# A minibinder against a Prochlorococcus marinus protein

The surface this binder covers combines an exposed phenylalanine, a methionine in a glycine-rich loop, several basic side chains and a proline-rich stretch near the N-terminus. It belongs to a predicted nucleic-acid-binding protein from Prochlorococcus marinus, implicated in transcription termination.

The target sequence: MSQPPILRRCVACKKVLDRKYFLKVTRDFQNGVVFSGGMGRSAYLCPTESCFQEALKRKRLQKSLRCDIHSSVFNMLQKQLNTCIDSDTEA

The starting binder, 94 residues long: MKTYIIKAERQKSGKFLISFKEIDGDSVKTFNPMEADEDDYALLDTVDGIYEMNSSPVRVIVIDSKGNSQEISENALRYFSSTLDLLEFVEKNQ

In silico complex, binder last:
Amino acid sequence: MSQPPILRRCVACKKVLDRKYFLKVTRDFQNGVVFSGGMGRSAYLCPTESCFQEALKRKRLQKSLRCDIHSSVFNMLQKQLNTCIDSDTEA
Amino acid sequence: MKTYIIKAERQKSGKFLISFKEIDGDSVKTFNPMEADEDDYALLDTVDGIYEMNSSPVRVIVIDSKGNSQEISENALRYFSSTLDLLEFVEKNQ
């Protein structure tokens, strides 16, 4: 329980937090961009509307993963963002 | 038990070329290499992904440009902040 957190940087706001607080996408070497699992470079994003919109506008995820990203990935990220907000109010 | 060998080769550009292979008994599988900067998380994310993708115990060995090697545990990842940081640990921890 008292182990130090694994810290990562949000691609949008550059804030450094425990990675568990971020939305994560990974460029898997075989399967493209995935949301869970995957071996390869990952990108981390605060689960906030402002960071999501910054990532869309400035292509922060594409730059971080060094690849194009299909719009379905962004649709799913928006869905995950909405789920995180709802879960916080219910918990 | 699978063993993953990750090798980081310093390139003329100053970046690292990260290659890795999976050893499972007599089976060896190689993967396309990826580029990493000193200050990114690419090496850390790769090790982390190996542990996440494997439900059974695995060994992860990281090799630097000089041939120094170190086994990197899942718990050890929390102590590194970048690709270079892990590689410096490998070099210094003989």

Every structure and binding effect here is computed, and none is measured. Each variant mutates the best binder so far, the incumbent, and is compared with it.

## Asn32→Pro and Thr46→Ile

The binder's Asn32, in a loop, has no lasting target contact, and Thr46, in its first helix, grazes the target's Gly40. Would Asn32→Pro with Thr46→Ile make the binder better?

Probably, yes, and this variant becomes the incumbent. Both new side chains lie against the target's Phe29, and Ile46 also meets Gly40. Covering an exposed aromatic ring with nonpolar atoms may help, but neither mutation can be credited separately.

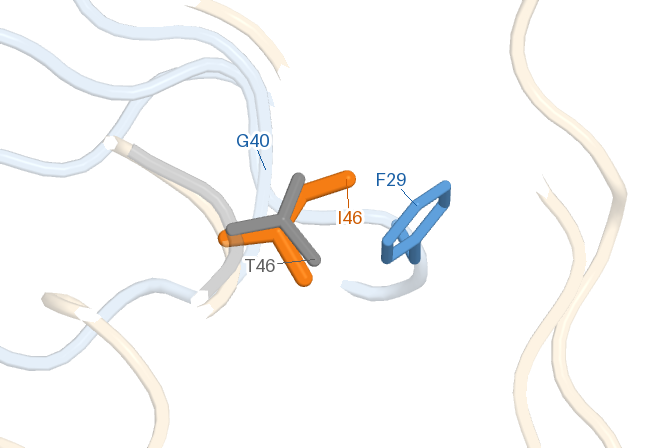
Thr46→Ile near the target's Phe29 and Gly40, with the old side chain gray, the new one orange and target residues blue. The close-ups each come from a single predicted structure, whose polar contacts are dashed; the discussion ignores those that don't recur across predictions.

## Phe31→Trp and Gly49→Glu

Phe31, on the binder's third strand, rests on the target's Phe29, while Gly49, in the first helix, skims its Gly38 and Met39. Will Phe31→Trp with Gly49→Glu let the binder engage more strongly?

No, less strongly, by prediction. Trp31 adds the target's Met39 and Glu49 presses against Gly37 through Met39, but the binder's Asp48 loses its salt bridge to Lys24, and its Phe20 leaves Phe29. The added bulk may crowd a close fit.

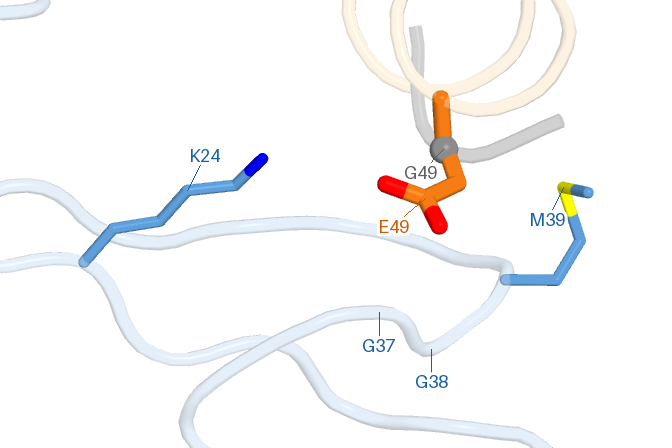
Gly49→Glu beside the target's Lys24, Gly37, Gly38 and Met39.

## Phe20→Pro

Phe20, on the binder's second strand, touches the target's Phe29 and Met39. Tighter or looser binding after Phe20→Pro?

Tighter, in the model, so the mutation is kept. Pro20 retains both partners, and the binder's Ile46 now reaches Met39, although its Met53 leaves Gly38. Perhaps the compact ring lets the surfaces settle together while staying nonpolar.

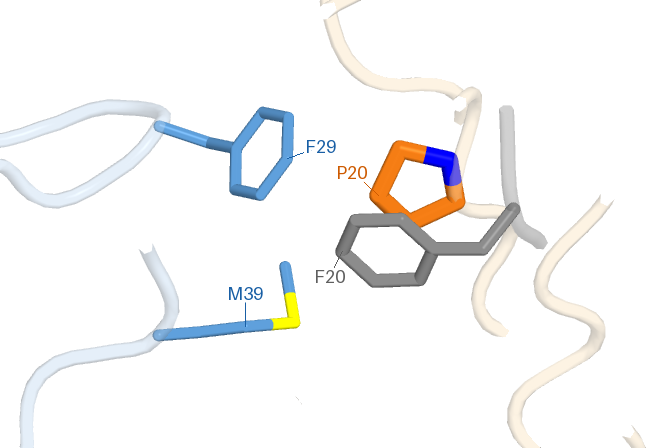
Phe20→Pro with the target's Phe29 and Met39.

## Leu44→Ile

Leu44, in the binder's first helix, only brushes the target's Arg8. Can you tell me whether Leu44→Ile binds more tightly or more loosely than the incumbent?

More loosely, according to the prediction. Ile44 brushes Arg8 too, but the neighbouring Asp45 loses its hydrogen bond to the target's Tyr44. Isoleucine branches close to the backbone and may disturb the helix that positions this aspartate.

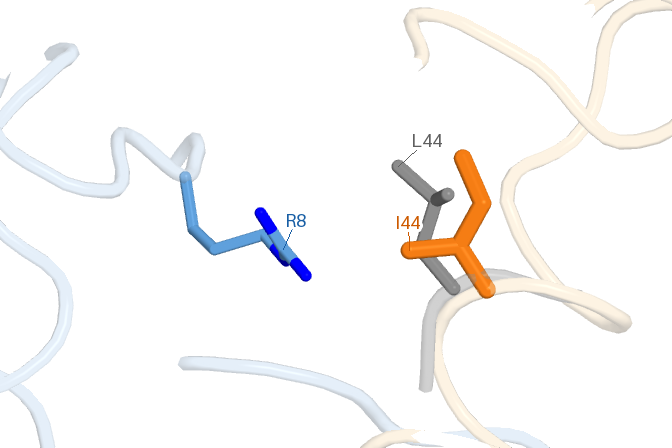
Leu44→Ile near the target's Arg8.

## Ile46→Val

The binder's Ile46 now sits against the target's Phe29, Met39 and Gly40. What does Ile46→Val do to binding strength?

Predicted strength is essentially unaffected, and the incumbent stays. Valine reaches the same residues, so isoleucine's extra carbon appears dispensable.

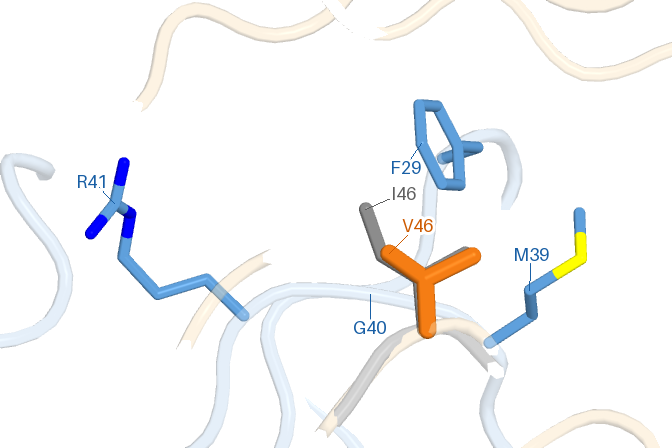
Ile46→Val among the target's Phe29, Met39, Gly40 and Arg41.

## Tyr41→Trp and Arg78→Ser

Tyr41, in the binder's first helix, leans on the target's Arg8. Arg78, in the second, lies along its Gln3, Pro4 and Ile6, hydrogen-bonding to Gln3 and the Pro4 backbone. Does Tyr41→Trp with Arg78→Ser cost us anything?

Yes, predicted binding weakens. Trp41 still meets Arg8, and Ser78 keeps the hydrogen bonds and Pro4 contact but no longer lies along Gln3 or Ile6. Arginine's long chain may matter as a packing surface, though the tryptophan could equally be responsible.

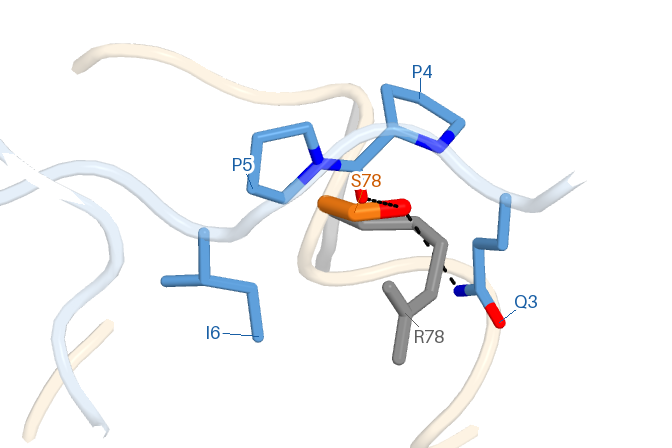
Arg78→Ser beside the target's Gln3, Pro4, Pro5 and Ile6.

## Glu52→Leu and Tyr79→Leu

Glu52, in the binder's first helix, forms a salt bridge with the target's Lys24, and Tyr79, in the second, covers its Pro4. Would Glu52→Leu with Tyr79→Leu improve the binder?

Probably not; it looks worse. Leu52 merely skims Lys24 and Gly37, and Leu79 has no lasting partner. A charge pair and a favorable aromatic–proline contact vanish together, so either loss could be the cause.

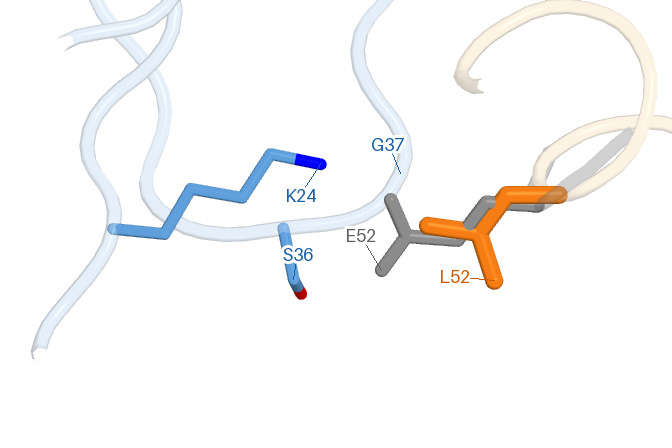
Glu52→Leu near the target's Lys24, Ser36 and Gly37.

## Ile18→Pro

Ile18, on the binder's second strand, makes glancing contact with the target's Phe29. Will Ile18→Pro strengthen the engagement?

No, the model has it binding about as strongly, and Ile18 stays. Proline makes the same faint contact, suggesting that this position contributes little in this design.

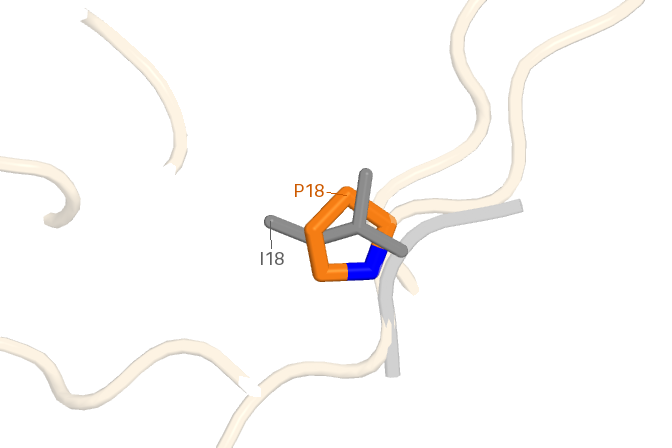
Ile18→Pro, with no target residue close enough to be drawn.

## Ile23→Phe and Glu52→Met

The binder's Ile23, on the second strand, has no regular target partner, and Glu52 still pairs with the target's Lys24. Tighter or looser after Ile23→Phe with Glu52→Met?

Neither, really, as computed, so both are set aside. Phe23 finds no partner and Met52 only grazes Lys24. The salt bridge seems expendable here, which casts suspicion on Tyr79→Leu in the earlier pair. However, the binder's Tyr41 gains contacts with the target's Arg9 that might compensate.

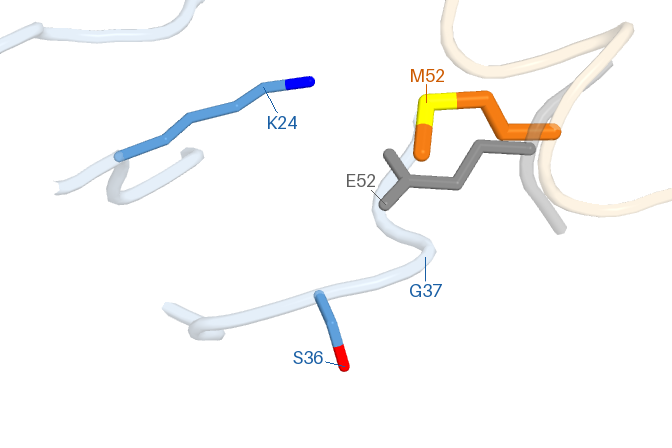
Glu52→Met near the target's Lys24, Ser36 and Gly37.

## Ala42→Asp and Tyr79→Phe

Ala42, in the binder's first helix, lightly touches the target's Arg41, and Tyr79 covers its Pro4. Would you say Ala42→Asp with Tyr79→Phe binds more tightly or more loosely?

Neither; it is predicted to bind about as well, and the incumbent stands. Asp42 forms a salt bridge with Arg41 while the binder's Asp40 loses its own, apparently an even trade. Phe79 stays on Pro4, suggesting that the ring suffices without the hydroxyl.

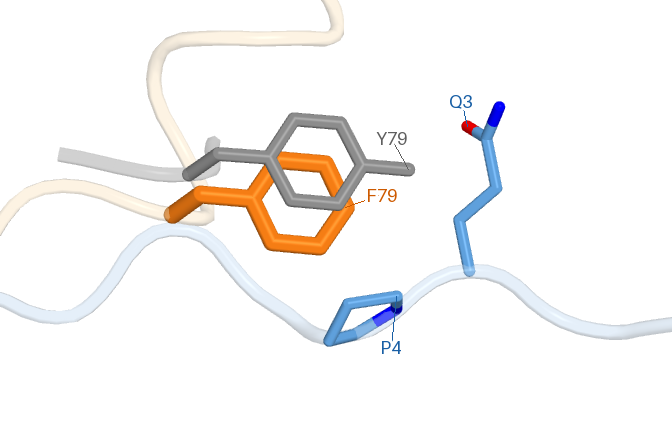
Tyr79→Phe beside the target's Gln3 and Pro4.

## Asp37→Ile

Asp37, in a binder loop, forms a salt bridge with the target's Arg66. What is the impact of Asp37→Ile?

Computed binding strength is about the same, and Asp37 stays. Ile37 has no lasting contact, and the binder's Asp40 also lets go of Arg66. These charge pairs may be worth little, as is common where water competes for them.

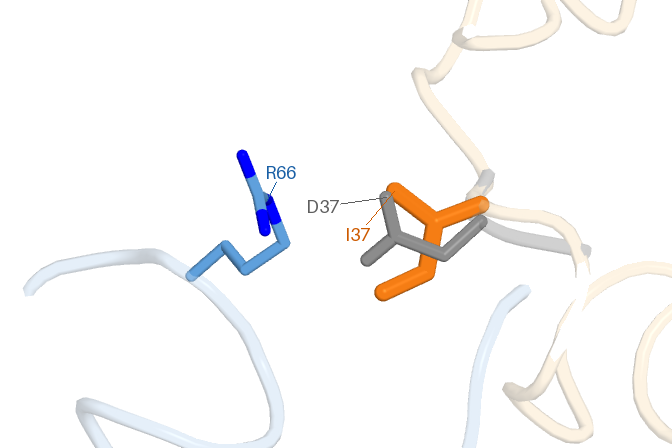
Asp37→Ile near the target's Arg66.

## Tyr41→Trp and Met53→Trp

The binder's Tyr41 leans on the target's Arg8, and Met53, further along the same helix, lies over its Gly37 and Met39. Does Tyr41→Trp with Met53→Trp cost any binding?

Yes, the predicted loss is large. Trp41 adds the target's Arg9, but Trp53 keeps only Gly37, and the binder's Ile46 also loses Met39. A rigid indole may fit this loop poorly compared with flexible methionine. Still, Trp41 appears in both this and an earlier weakened variant, so it may share the blame.

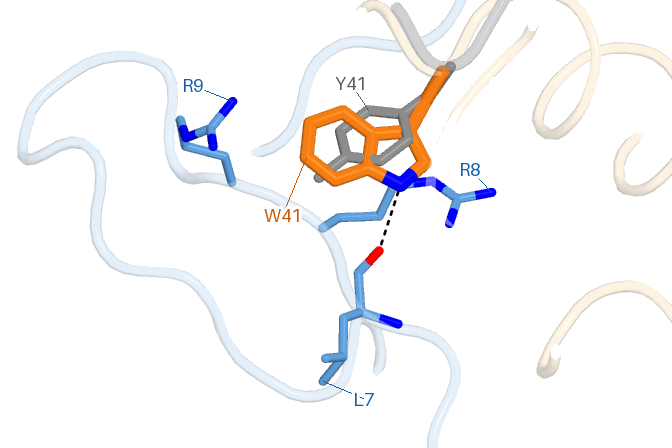
Tyr41→Trp beside the target's Leu7, Arg8 and Arg9.

## Lys21→Arg and Ile46→Thr

Lys21, on the binder's second strand, makes no sustained target contact, while Ile46 touches the target's Phe29, Met39 and Gly40. Would Lys21→Arg with Ile46→Thr make the binder better?

Probably, yes, and both are carried forward. Arg21 has no partner either, and the restored Thr46 keeps Phe29 and Met39. The binder's Ile18 settles onto Phe29, and its Met34 onto Arg27 and Gly40. Those Met34 contacts also appear in variants that do not improve, so the contacts leave the gain largely unexplained. Position 46 evidently need not be isoleucine.

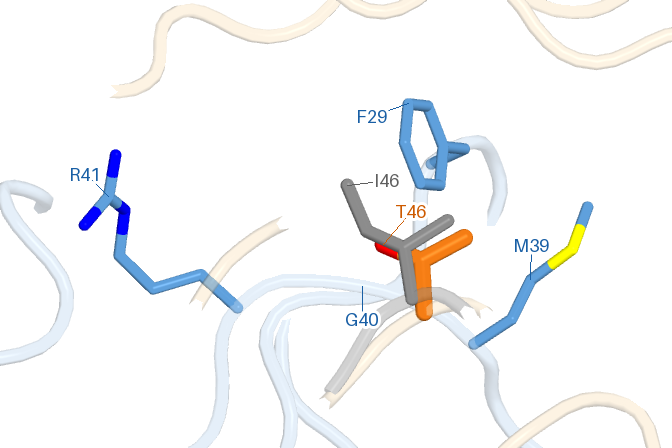
Ile46→Thr among the target's Phe29, Met39, Gly40 and Arg41.

## Tyr4→Arg

Tyr4, on the binder's first strand, rests against the target's Met39. Will Tyr4→Arg let the binder engage more strongly?

No, far less strongly by prediction, and Tyr4 stays. The variant cannot be placed reliably on the target, so its contacts are unknown. A positive charge plausibly suits neither the nonpolar methionine nor this basic surface, and the binder's own fold could also suffer.

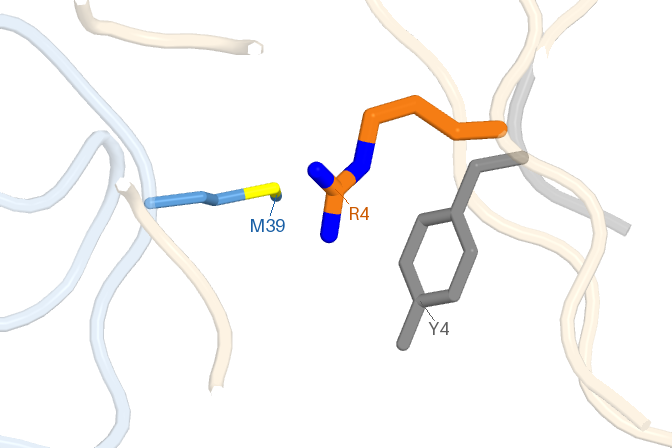
Tyr4→Arg near the target's Met39, with the variant laid onto the earlier design's pose.

## Ser19→Thr and Ser55→Pro

The binder's Ser19, on the second strand, and Ser55, in a loop, have no lasting target contacts. Tighter or looser after Ser19→Thr with Ser55→Pro?

Neither, in the model, and both serines stay. The replacements do not engage the target either, which probably explains the tie.

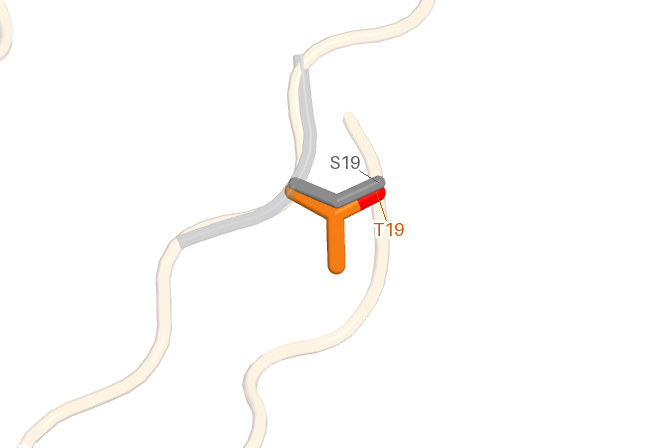
Ser19→Thr, with no target residue near enough to be drawn.

## Gln70→Ser

Gln70, on the binder's sixth strand, also lacks a regular target partner. Can you tell me whether Gln70→Ser binds more tightly or more loosely?

Neither; predicted binding is about the same, so the incumbent holds. One polar side chain replaces another, and the interface apparently does not notice.

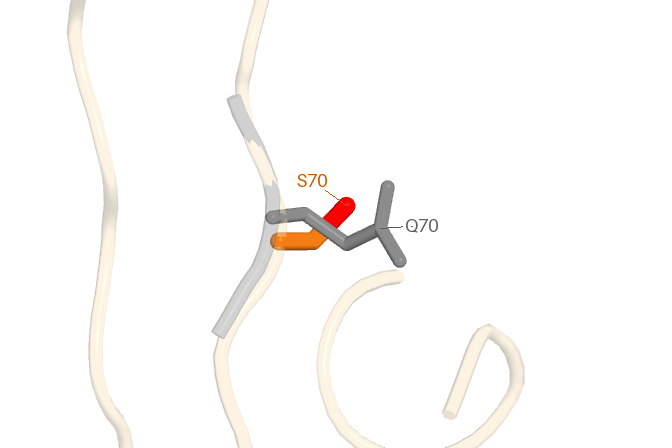
Gln70→Ser, with no target residue close enough to be drawn.

## What this target wants from a binder

The best design carries Phe20→Pro, Lys21→Arg and Asn32→Pro, with position 46 back at threonine. It is predicted to bind far better than the start, through a confidently modelled interface.

Its sequence: MKTYIIKAERQKSGKFLISPREIDGDSVKTFPPMEADEDDYALLDTVDGIYEMNSSPVRVIVIDSKGNSQEISENALRYFSSTLDLLEFVEKNQ

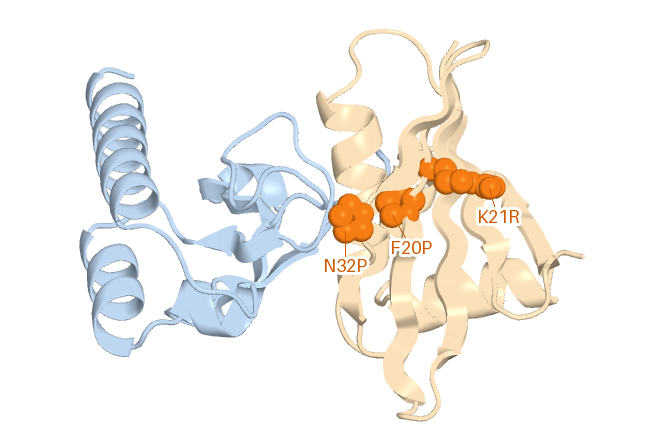
The whole final complex, with the target pale blue, the binder pale orange and side chains that differ from the start as orange spheres.

The predictions favor a close, mostly nonpolar fit around the target's Phe29 and Met39, supplied by the binder's Tyr4, Ile18, Pro20, Phe31, Met34, Thr46, Ile50 and Met53. Compact side chains suit positions 20 and 46.

Around that patch, they favor keeping the binder's Asp45, which pairs with the target's Arg8 and hydrogen-bonds to Tyr44 and the Ser42 backbone. Other binder acids meet the target's Arg19, Lys24, Arg41 and Arg66, though those at positions 37 and 52 look replaceable. Against the target's N-terminal stretch, the binder seems best served by long Arg78 and an aromatic ring at 79.

The predictions disfavor arginine at binder position 4 and isoleucine at 44. They also warn against added bulk at 31, 41, 49 and 53, although that evidence comes only from paired mutations.